The target is the small acid-soluble spore protein Tlp from Bacillaceae, or possibly one domain of it.

Target sequence: MVSKRDDRSDNAEKLSKIIQDTKENIHDSEASLEFTDSDLQKKAIQDKNQRRKHSIQALENEVKDETKQ

The starting binder is a nanobody: QVQLQESGGGLVQAGGSLRLSCAASGQTFSVRYMGWFRQAPGKEREFVALIRLRRGTTYYADSVQGRFTISRDNAETTVYLQMNSLKPEDTAVYYCAAMDDPYYLRPEYVDYWGQGTQVTVSS

Every structure and every binding outcome described here is the output of a structure prediction model, not a laboratory measurement.

The first substitution is T57H, in CDR2; binder residues are numbered sequentially along the chain. In the starting design, T57 packs against the target's K17. The T57H variant is predicted to bind about as well as the parent, so the parent stays. H57 still rests on K17, which probably explains why so little changes.

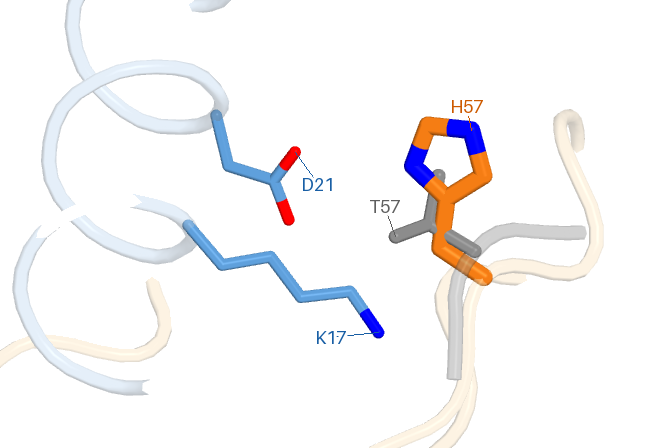
Close-up of T57H, with the old side chain in gray, the new one in orange and the target's K17 and D21 in blue. Here and below, any dashes link polar atoms that lie close in one sampled model; a bond that most other predictions lack is treated as absent in the text.

Next comes Y103I, in CDR3. Y103 lies against S55 of the target. With isoleucine there, binding is presumably reduced, and the parent is kept. The model does not place I103 with confidence. One plausible reason is that isoleucine has neither the aromatic ring nor the hydroxyl that tyrosine offers a polar neighbor like S55.

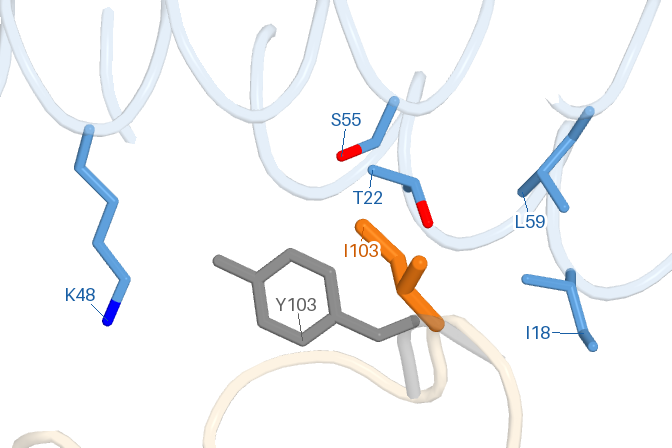
Close-up of Y103I, with the target's I18, T22, K48, S55 and L59.

The next variant combines Y59R/Y103H/Y109T. Y59, in CDR2, packs on the target's K17 and I18, and its side chain hydrogen-bonds to the backbone of K17 and to D21. Y103 touches S55, while Y109 has no steady contact with the target. The complex is predicted to bind far less tightly than the parent, which remains in place. None of the three new side chains is positioned reliably, and the edits cannot be separated. Placing R59 beside the positively charged K17 is a likely contributor.

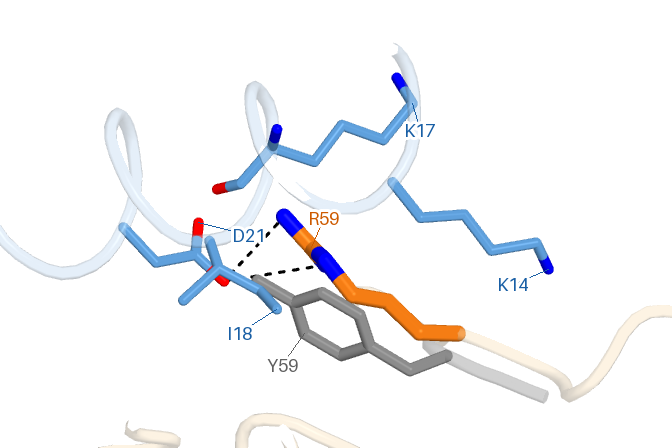
Close-up of Y59R, with the target's K14, K17, I18 and D21.

Y33N changes a CDR1 residue that packs on the target's D21 and hydrogen-bonds to both D21 and N25. The prediction makes this variant a much weaker binder, and it is set aside. N33 has no dependable placement. Asparagine is polar but small and has no ring, so it probably cannot replace the tyrosine's packing.

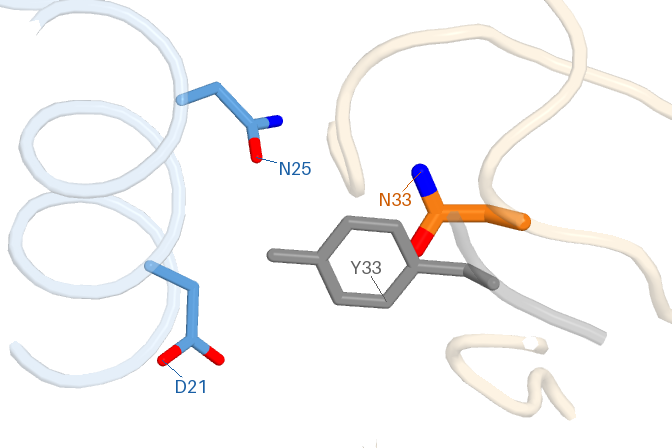
Close-up of Y33N, with the target's D21 and N25.

P102W replaces a CDR3 proline that packs on I18 of the target. The tryptophan is expected to make the nanobody bind the target worse, so P102 stays. W102 cannot be located with confidence. Its much greater bulk may not fit where a compact proline sat.

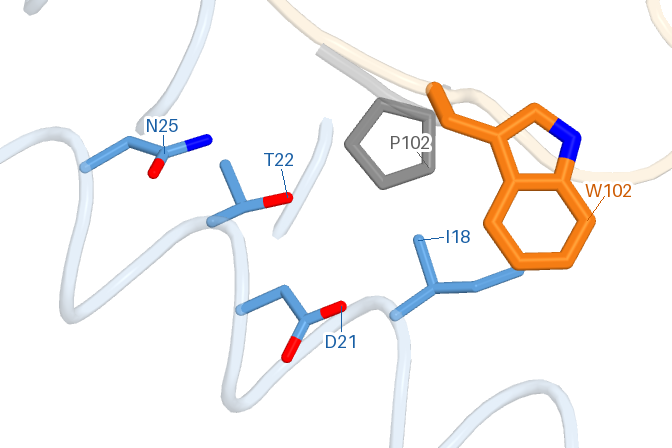
Close-up of P102W, with the target's I18, D21, T22 and N25.

One position further along CDR3 from Y103, Y104W acts on a tyrosine that packs against the target's L59. This variant is predicted to outbind the parent and becomes the new parent. W104 now packs on S3, L15, A58, L59 and E62 of the target. The larger aromatic surface probably gains by covering more of this partly greasy patch.

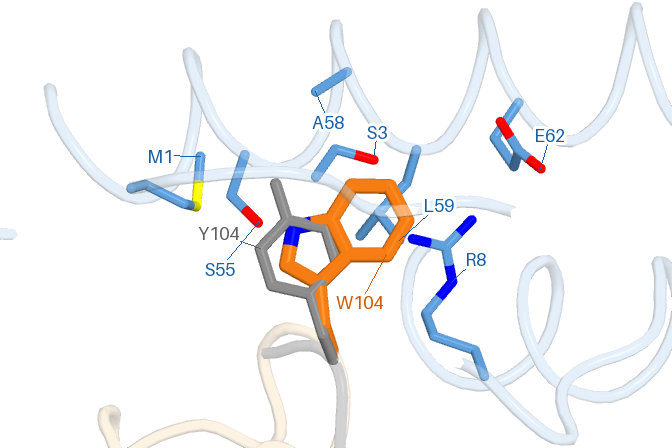
Close-up of Y104W, with the target's M1, S3, R8, S55, A58, L59 and E62.

Y33F returns to CDR1, where Y33 still packs on D21 and hydrogen-bonds to D21 and N25. The only difference between the two side chains is the hydroxyl. The F33 variant is modelled as a weaker binder, and the parent is retained. F33 keeps the packing on D21 but loses both hydrogen bonds, the likeliest reason for the drop. Some contacts elsewhere shift as well.

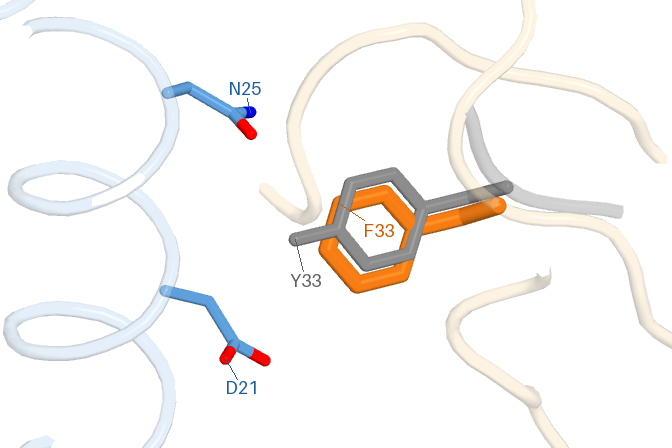
Close-up of Y33F, with the target's D21 and N25.

R32N/P102W/L105E changes three residues together. R32, in CDR1, packs on the target's N25 but sits near the like-charged R52 of the target. P102 packs on I18, and L105, in CDR3, packs on K14 and I18. The triple variant is predicted to underperform the parent and is not carried forward. N32 makes only faint contact with N25 and R52, W102 does pack on I18, and E105 forms a salt bridge with K14. Meanwhile Y33 loses its contacts with D21, and D101 its hydrogen bond to N25. The new salt bridge evidently does not compensate, though the model cannot say which edit costs the most.

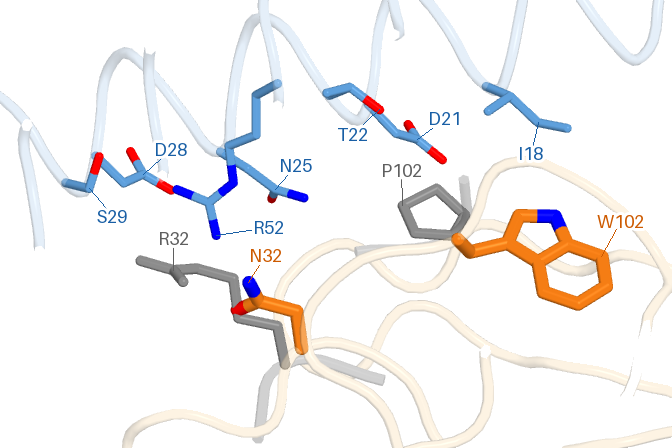
Close-up of R32N and P102W, with the target's I18, D21, T22, N25, D28, S29 and R52.

L105Y tests that leucine alone, where it packs on the target's K14 and I18. Binding is presumably much reduced with tyrosine, and L105 is kept. Y105 has no trustworthy placement. Tyrosine is bulkier and more polar than leucine, and may suit the contact with I18 less well.

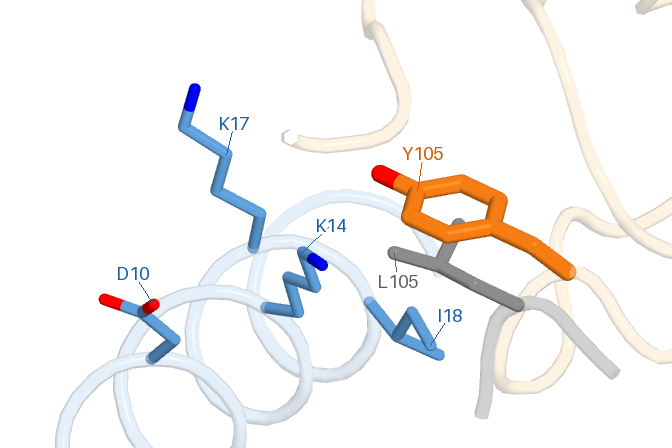
Close-up of L105Y, with the target's D10, K14, K17 and I18.

P102F puts another aromatic residue where proline packs on I18. The complex is expected to bind far less tightly than the parent, which is unchanged. F102 only grazes I18. Y33 also loses its contacts with D21, and Y59 its hydrogen bond to the backbone of K17. A bulky ring here probably disturbs neighboring contacts.

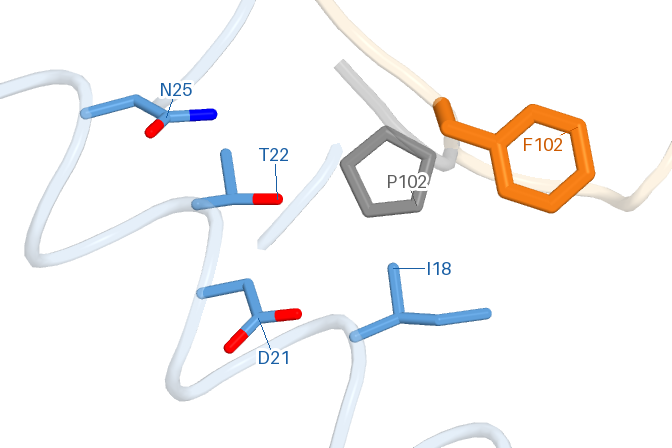
Close-up of P102F, with the target's I18, D21, T22 and N25.

Y103H revisits the tyrosine that touches the target's S55, now with W104 beside it. The variant is seemingly a stronger binder, by prediction, and it becomes the parent. The contacts do not explain this: H103 makes only slight contact with I18 and L59, and W104 gives up its packing on S3. Histidine is smaller and more polar than tyrosine, but nothing in the model ties the gain to either property.

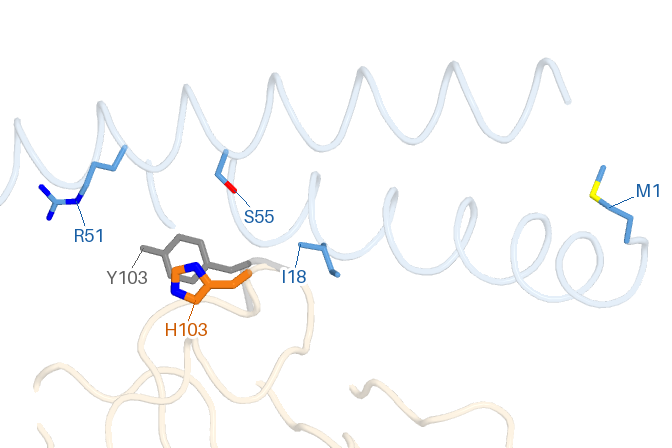
Close-up of Y103H, with the target's M1, I18, R51 and S55.

P102H offers a smaller, more polar ring at the proline that packs on I18. It is predicted to make the nanobody a far worse binder, so the proline survives again. The position of H102 is uncertain. Histidine is still bulkier than proline, and its polarity is a poor match for isoleucine, which may be enough to account for the loss.

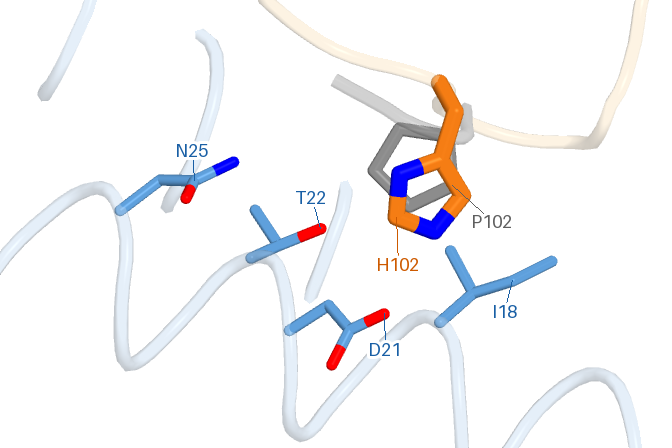
Close-up of P102H, with the target's I18, D21, T22 and N25.

R32N/R52K/T58I makes three changes in CDR1 and CDR2. The binder's R32 packs on the target's N25, forms a salt bridge with D28 and hydrogen-bonds to S29, yet also lies near the target's like-charged R52. The binder's own R52 packs on D21 and E24, forms salt bridges with D21, E24 and D28, and hydrogen-bonds to N25. T58 contributes a hydrogen bond from its backbone to K17. The combination is predicted to outbind the parent, and all three edits are carried forward. K52 retains the salt bridges with D21 and E24 and the hydrogen bond to N25, while I58 keeps its backbone bond. N32 barely reaches the target's R52. Easing the repulsion between two arginines may help, but the three contributions cannot be separated.

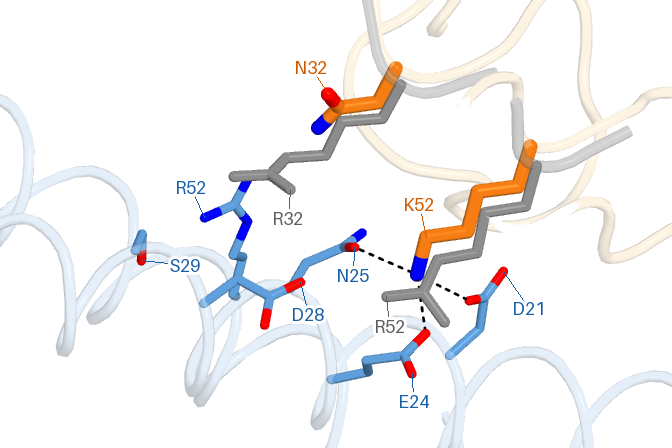
Close-up of R52K and R32N, with the target's D21, E24, N25, D28, S29 and R52.

D101N removes a negative charge from CDR3. D101 hydrogen-bonds to the target's N25, and it packs on and forms a salt bridge with the target's R52. The asparagine variant is modelled as binding less tightly than the parent, which holds its place. N101 still bonds to N25, adds a hydrogen bond to T22 and packs on T22 and R52. Without the charge, however, its salt bridge with R52 is gone, and that is the probable cost.

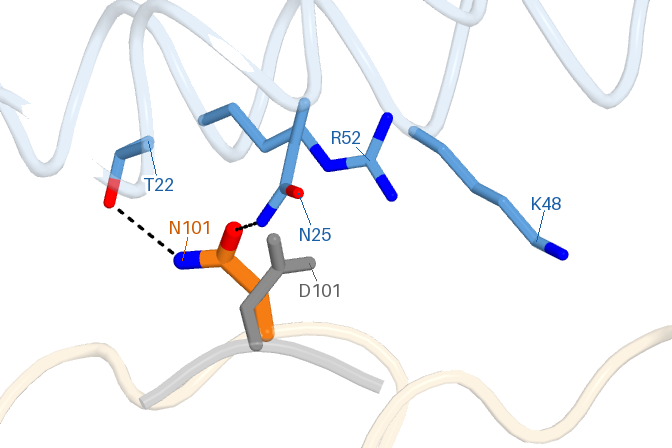
Close-up of D101N, with the target's T22, N25, K48 and R52.

I58E/Y59W/L105I is another joint change. I58 makes its backbone hydrogen bond to the target's K17. Y59 packs on K17, I18 and D21 and hydrogen-bonds to D21, and L105 packs on K14 and I18. Binding is predicted to be far worse, and the parent stands. E58 preserves the backbone bond and W59 the packing, but W59 loses the hydrogen bond to D21, and I105 no longer packs on K14. These losses fit the outcome without showing which edit drives it.

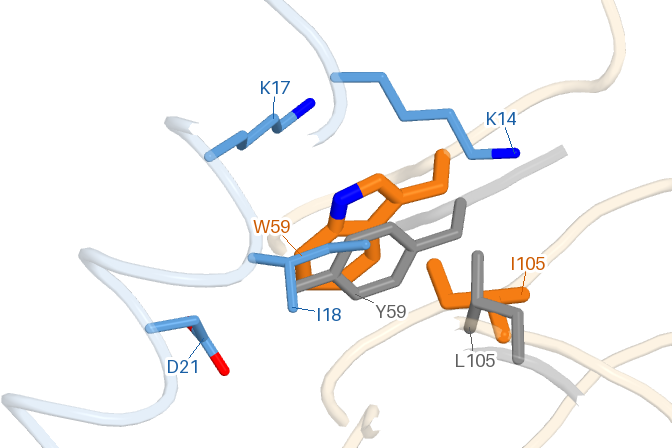
Close-up of Y59W and L105I, with the target's K14, K17, I18 and D21.

W104F trims the tryptophan that packs on the target's L15, A58, L59 and E62. The F104 variant is expected to match the parent, so W104 is left in place. F104 packs on the same four residues, which suggests that a smaller nonpolar ring can cover this patch about equally well.

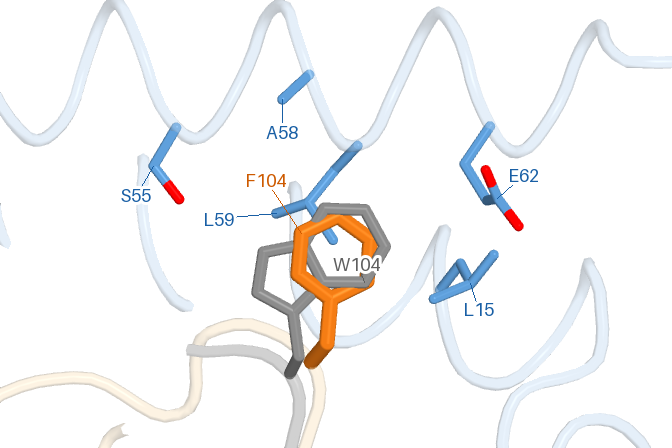
Close-up of W104F, with the target's L15, S55, A58, L59 and E62.

The best design overall is therefore the one that carries R32N/R52K/T58I/Y103H/Y104W relative to the start: QVQLQESGGGLVQAGGSLRLSCAASGQTFSVNYMGWFRQAPGKEREFVALIKLRRGTIYYADSVQGRFTISRDNAETTVYLQMNSLKPEDTAVYYCAAMDDPHWLRPEYVDYWGQGTQVTVSS

It is predicted to bind far better than the starting nanobody, although the model is only moderately confident in its interface.

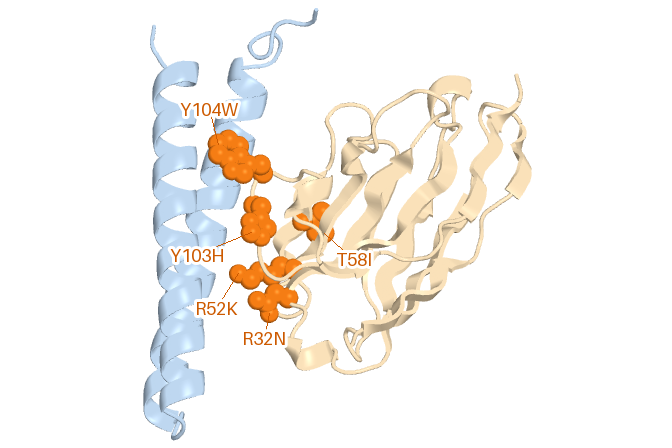
The whole final complex, with the target in pale blue, the binder in pale orange and the side chains that differ from the start as orange spheres.

For this target, the predictions favor a binder that matches charge on two sides and fills the greasy ground between. Facing the target's acidic D21 and E24, position 52 works with a positive side chain, and R55 adds another. Facing its basic R52 and K48, the acids D101 and D100 supply the opposite charge; neutralizing D101 is predicted to hurt. Position 32 is better read with caution: asparagine appears in both a weaker and a stronger combination, so its own effect is unknown.

Y33 needs both its ring and its hydroxyl, since neither asparagine nor phenylalanine replaces it. Y59 probably needs the same pairing, but its substitutions were only tried alongside others. Position 104 wants a large, mainly nonpolar aromatic side chain against L15, A58 and L59, with tryptophan and phenylalanine predicted to be equivalent.

P102 should stay a compact proline against I18: tryptophan, phenylalanine and histidine all fare worse there. L105 is best left as leucine, because tyrosine is much worse alone, and glutamate and isoleucine appear only in losing combinations. Position 103 accepts histidine beside W104, for reasons the contacts leave open, while isoleucine was worse beside the original Y104. Position 57 tolerates either threonine or histidine. What to avoid, above all, is bulk at 102, lost charge at 101 and any change that costs Y33 its hold on D21 and N25.